# Side-chain swaps in a nanobody against an NTF2 family protein

The target is a nuclear transport factor 2 (NTF2) family protein from Bacteroidota, possibly just one domain of it.

Target sequence: MTDNEIKEQLDGMLTMVHNGEILEAIDKYYHDELVTQEGVNGEPLVGGKKAYLEGYKEFLENMSRVTTFKGTPGLTGVNVSTIGWELDFDNKLPQWGTVNFNELAVQEWKDGKIYRETYFYKPE

Its site spans a helical face with Tyr52, Tyr56, Glu58 and Phe59, strands bearing Glu38, Phe101, Glu103 and Tyr121, and a loop holding Gln95 and Trp96.

Starting nanobody: QVQLQESGGGLVQAGGSLRLSCAVSGSISILNVTGWYRQAPGKQREFVASIQSSGKKNYRDSVKGRFTISRDNAKNTVYLQMNSLKPEDTAVYYCNAAEIRIHLYEWFKDYWGQGTQVTVSS

Numbering is sequential along each chain, with no antibody scheme applied. All structures and binding effects here are computed, not measured. Each variant adds swaps to the baseline, the best nanobody so far.

## I30S + I100L

What happens when CDR1's Ile30, against target Tyr121, becomes serine and CDR3's Ile100, against target Trp96 and Val99, becomes leucine?

The modelled interaction gets stronger, and this variant becomes the baseline. Ser30 only grazes the tyrosine, while Leu100 keeps the tryptophan and trades the valine for target Phe59. Leucine's shape may bridge the two aromatic rings better.

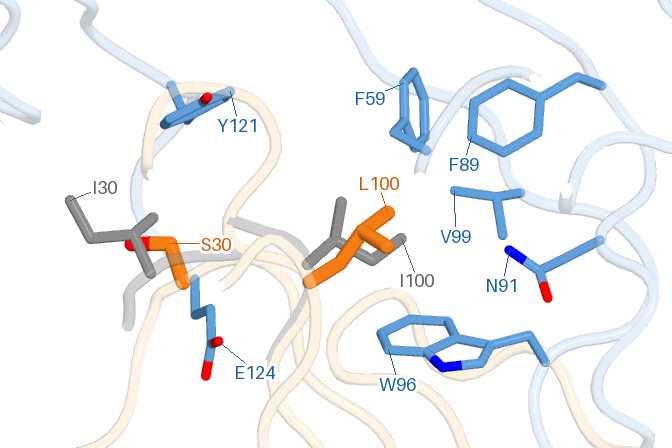
I100L and I30S near target Phe59, Trp96 and Tyr121, with old side chains gray, new ones orange and target residues blue. Throughout, dashed lines are the polar contacts of just the one model drawn; the text goes by what most predictions agree on, which may be fewer bonds.

## S30D + A98P

Binder Ser30 brushes target Tyr121, and Ala98 in CDR3 brushes target Gln95 and Trp96. How do aspartate and proline fare in their places?

Predicted affinity is far lower, and no reliable bound structure emerges. Proline might distort the base of CDR3, though the added charge could also matter.

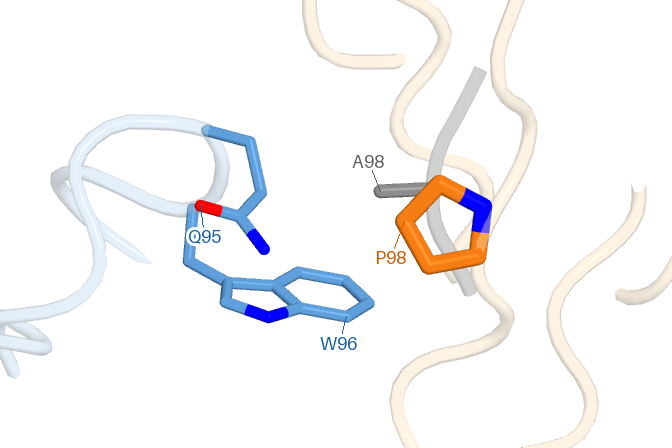
A98P beside target Gln95 and Trp96.

## N32Q + V33R + N96F + A98F

Binder Val33 rests on target Gln95 and Trp96, while binder Asn32, Asn96 and Ala98 lightly touch that pair. What if all four grow?

Computed binding goes down sharply, leaving the nanobody's placement uncertain. So much added bulk probably crowds the target loop.

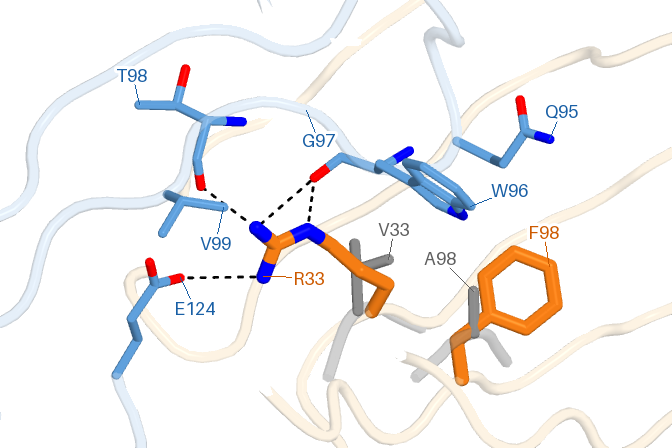
V33R and A98F around target Gln95 and Trp96.

## L100I + I102V

In CDR3, Leu100 contacts target Phe59 and Trp96, and Ile102 contacts target Phe59 and Phe101. What do isoleucine and valine do here?

The pair is predicted to weaken binding. Ile100 returns to target Trp96 and Val99, and Val102 merely skims target Glu38 and Tyr121. Neither packs against target Phe59 now, a plausible cause.

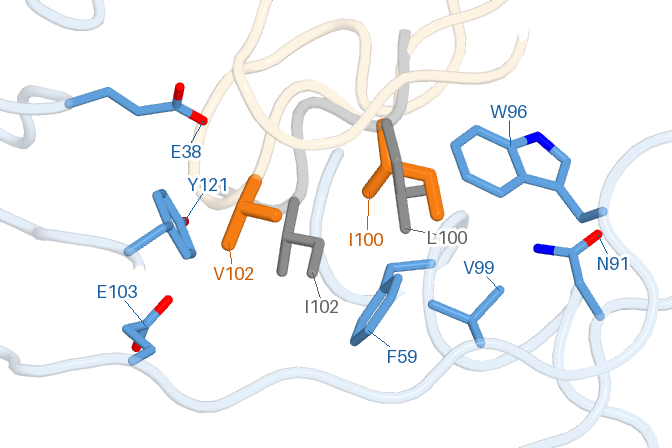
L100I and I102V among target Glu38, Phe59, Trp96 and Val99.

## S50T + I102S

CDR2's Ser50 hydrogen-bonds to the backbone of target Gln95, and binder Ile102 meets target Phe59 and Phe101. What follows from threonine and serine, respectively?

The modelled interaction gets much weaker, with no trustworthy docking. A small polar serine likely suits the aromatic patch poorly, though threonine's extra methyl may contribute.

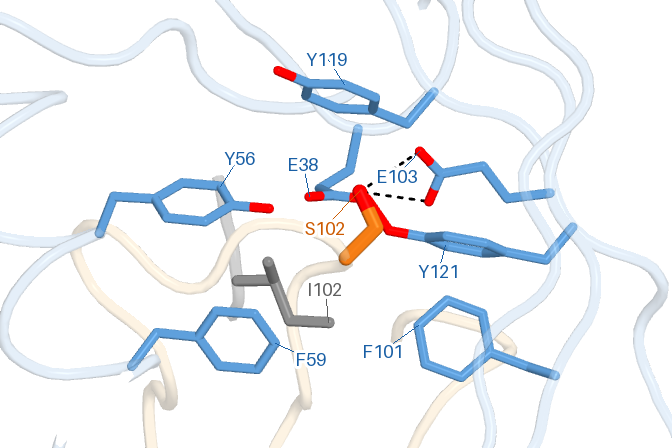
I102S near target Tyr56, Phe59 and Phe101.

## N58Y + E99L + W107F + F108L

Binder Asn58 hydrogen-bonds to target Trp96's backbone, and binder Glu99 grazes that residue. Binder Trp107 bonds to target Glu58 and lies against Phe59 and Asn62, while binder Phe108 contacts target Leu93. What comes of replacing all four?

The combination is expected to hurt badly, and the complex cannot be modelled with confidence. Phenylalanine lacks tryptophan's ring NH, and tyrosine is unlikely to reproduce asparagine's bond, so lost polar anchors may be responsible.

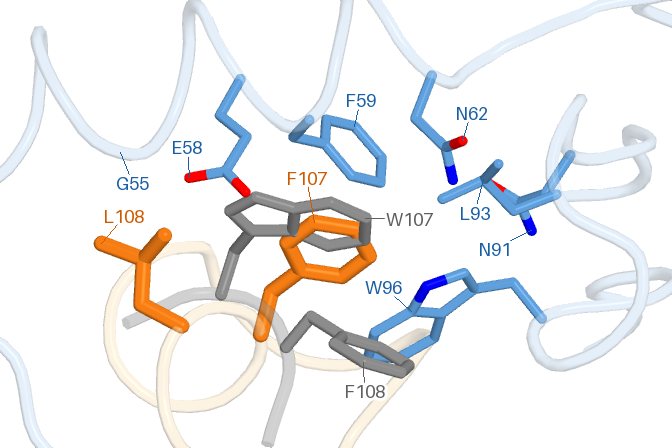
W107F and F108L near target Glu58, Phe59, Asn62 and Leu93.

## S29G + A98G + L104S

Three binder residues make glancing contact: Ser29 with target Glu38, Ala98 with target Gln95 and Trp96, and Leu104 with target Glu43, Leu45 and Gly55. What if each shrinks?

Predicted affinity is higher, and all three swaps enter the baseline. Binder Ser30 now settles against target Tyr121, but Leu100 loses target Phe59, and the new residues touch little. These contacts do not explain the gain.

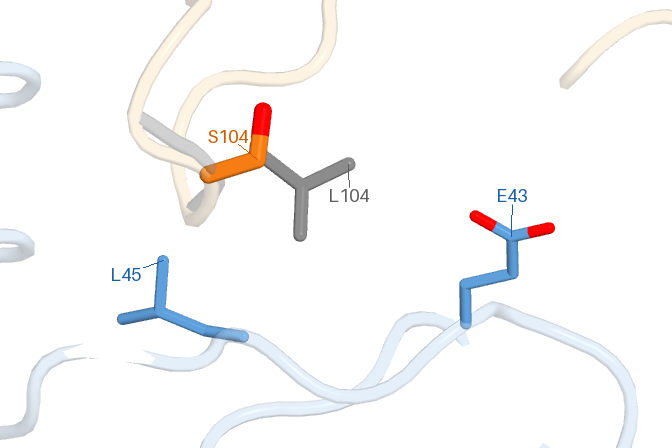
L104S beside target Glu43 and Leu45.

## L31K + S104G + Y105T + F108L

Binder Leu31 lies on target Phe101 and Tyr121, and Ser104 skims target Leu45 and Gly55. Binder Tyr105 meets target Ala51 and Glu54, and Phe108 meets target Leu93 and Trp96. How does changing these together turn out?

Computed binding goes down. Lys31 keeps both aromatic partners, Thr105 moves to target Leu45, and Leu108 retains only target Trp96. Placing lysine's charge on a hydrophobic patch is one possible cost.

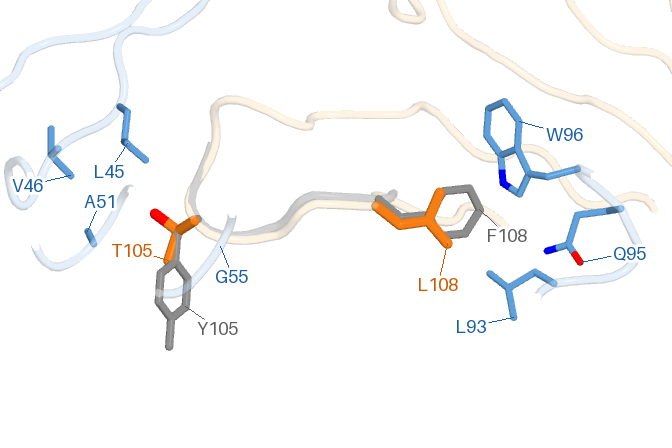
Y105T and F108L near target Leu45, Ala51, Leu93 and Trp96.

## L31I + Q52L

Binder Leu31 covers target Phe101 and Tyr121, and CDR2's Gln52 hydrogen-bonds to the backbone of target Trp96 and Thr98. What do isoleucine and leucine bring?

Together they are predicted to weaken binding greatly. Ile31 has no lasting target contact, and Leu52 leans on the tryptophan without those bonds. Isoleucine, branching nearer the backbone, may be unable to reach the rings that leucine covers.

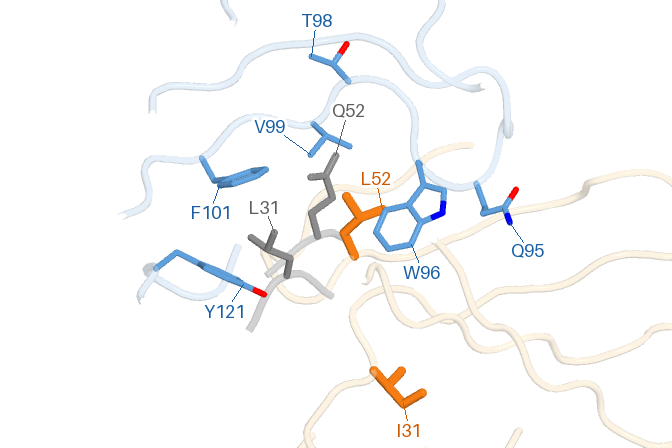
Q52L and L31I near target Trp96, Thr98, Phe101 and Tyr121.

## V33Q + S54M

Binder Val33 sits against target Gln95 and Trp96, and Ser54 grazes target Glu124. What is the effect of longer side chains?

The modelled interaction gets weaker. Gln33 keeps the same partners, and Met54 only brushes target Asn100, Phe101 and the chain's end. The contacts offer no clear cause.

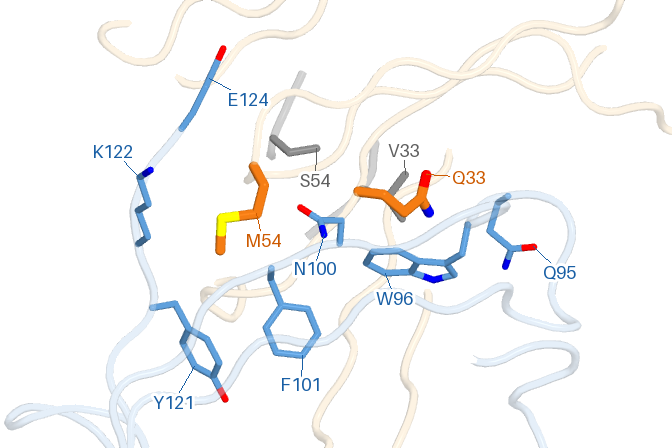
V33Q and S54M near target Gln95, Trp96, Asn100 and Glu124.

## L31D + L100S

Binder Leu31 contacts target Phe101 and Tyr121, and binder Leu100 contacts target Trp96. What if both turn polar?

Predicted affinity is much lower, with no dependable binding arrangement. Removing hydrophobic cover from two aromatic patches is the likely reason.

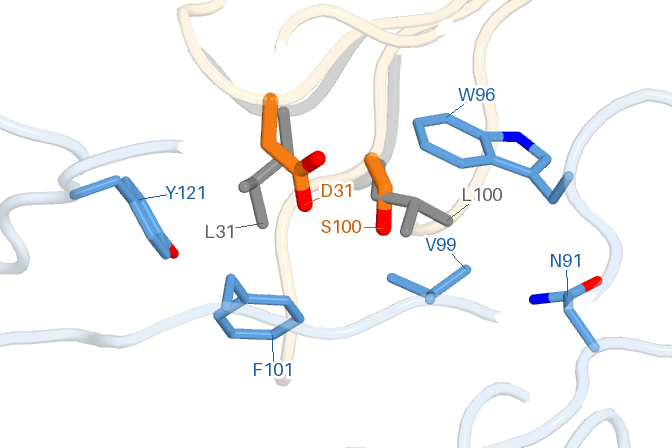
L31D and L100S, with the variant laid onto the earlier design's pose, near target Trp96, Phe101 and Tyr121.

## Q52L + S54D + Y105D + F108L

Binder Gln52 bonds to the backbone of target Trp96 and Thr98, and Ser54 skims target Glu124. Binder Tyr105 rests on target Ala51 and Glu54, and Phe108 on target Leu93 and Trp96. How does a mix of leucines and aspartates fare?

Computed binding goes up, giving a new baseline. Both leucines meet target Trp96, Asp105 meets target Leu45, and Asp54 brushes target Asn100. Binder His103 also gains target Glu38. No single swap can be credited, but Q52L and F108L are evidently tolerable here, casting suspicion on their earlier companions, especially L31I.

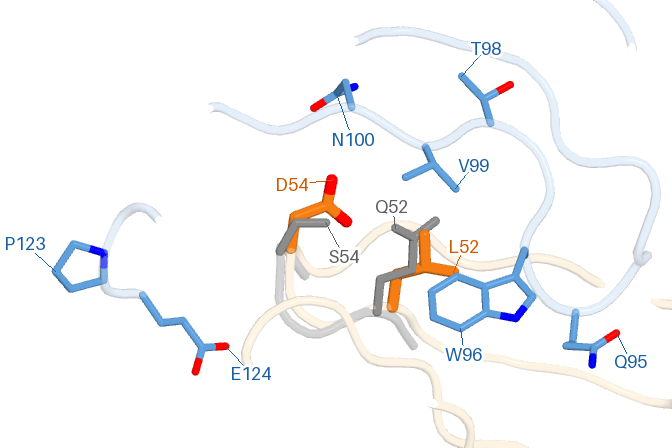
Q52L and S54D near target Trp96, Thr98, Asn100 and Glu124.

## S30A + L108D

Binder Ser30 lies against target Tyr121, and Leu108 against target Trp96. What do alanine and aspartate make of these spots?

Predicted affinity is essentially unchanged, so the baseline stays. Ala30 grazes the tyrosine, and Asp108 grazes target Leu93, which binder Trp107 now contacts. Both positions appear peripheral.

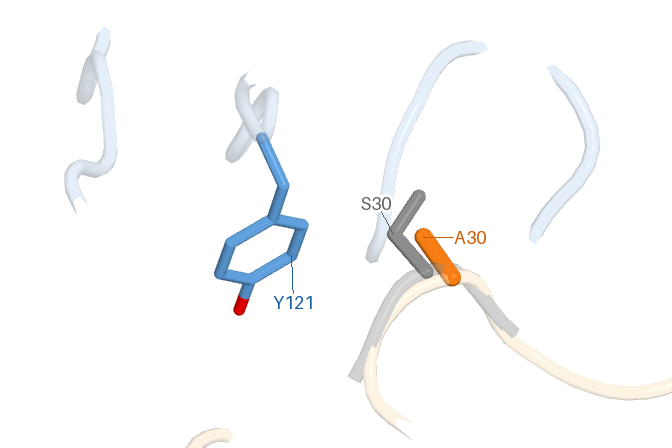
S30A beside target Tyr121.

## L31Y + D110G

Binder Leu31 sits on target Phe101 and Tyr121, while Asp110 lightly touches target Gln95. What happens with tyrosine and glycine?

The swaps are expected to hurt considerably. Tyr31 leaves target Tyr121 and lies against target Trp96, Val99 and Phe101, and Gly110 makes no steady contact. Binder Lys56 and His103 lose target Thr98 and Glu38, respectively, suggesting that the larger ring shifts the fit, although glycine could also loosen CDR3.

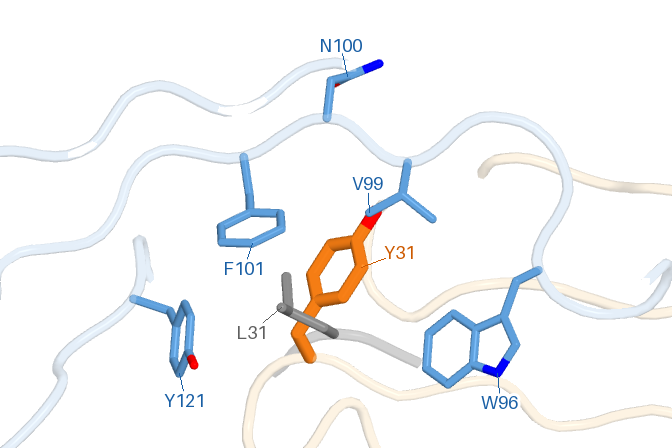
L31Y among target Trp96, Val99, Phe101 and Tyr121.

## G98D + I102P

Binder Gly98 skims target Trp96, and Ile102 contacts target Phe59 and Phe101. What results from aspartate and proline?

The pair is predicted to strengthen binding and is carried forward. Asp98 hydrogen-bonds to target Gln95 and Trp96, and Pro102 nestles against target Tyr56 and Phe59. Binder Leu100 regains that phenylalanine, and His103 gains that tyrosine. Aspartate probably supplies a compact polar anchor, while proline may stiffen CDR3 against the helix.

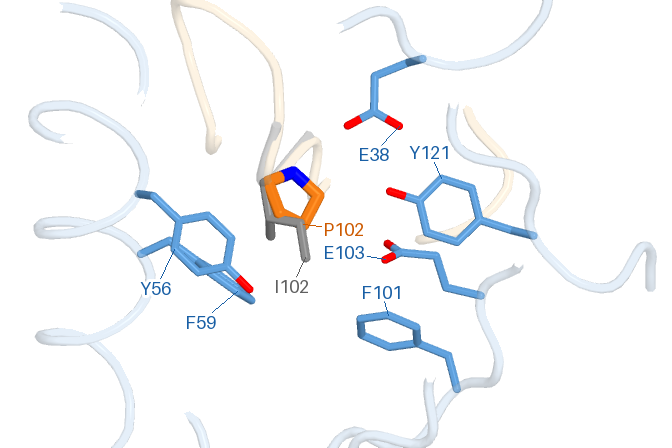
I102P near target Tyr56, Phe59 and Phe101.

## What the target wants from a binder

That last variant is the best overall, with a confidently modelled interface and predicted affinity far above the starting design's.

Final nanobody: QVQLQESGGGLVQAGGSLRLSCAVSGSIGSLNVTGWYRQAPGKQREFVASILSDGKKNYRDSVKGRFTISRDNAKNTVYLQMNSLKPEDTAVYYCNADELRPHSDEWLKDYWGQGTQVTVSS

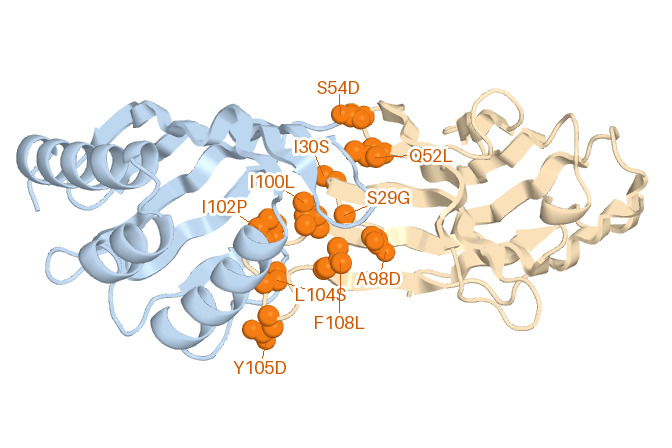
The final complex, with the target pale blue, the binder pale orange and side chains that differ from the start as orange spheres.

The predictions favor a snug surround for target Gln95 and Trp96. Binder Val33, Phe47, Leu52 and Leu100 provide nonpolar packing, while Tyr37, Ser50, Asn58 and Asp98 provide hydrogen bonds.

At the target helix, they favor Leu100 and a compact nonpolar residue that reaches Phe59, as binder Pro102 does. Binder Trp107 adds a broad ring and a bond to target Glu58. Binder His103, never swapped, bonds to target Tyr52 and Glu103 and to the neighboring strand. Target Phe101 and Tyr121 seem best served by binder Leu31, since every variant replacing it has lower computed binding.

Swaps come in groups, so individual lessons remain inferences. Binder positions 30 and 108 look comparatively forgiving. The predictions argue against crowding the target's Gln95–Trp96 loop, giving up the bonds of binder Asn58 and Trp107 together, and putting small polar residues at binder positions 31, 100 or 102.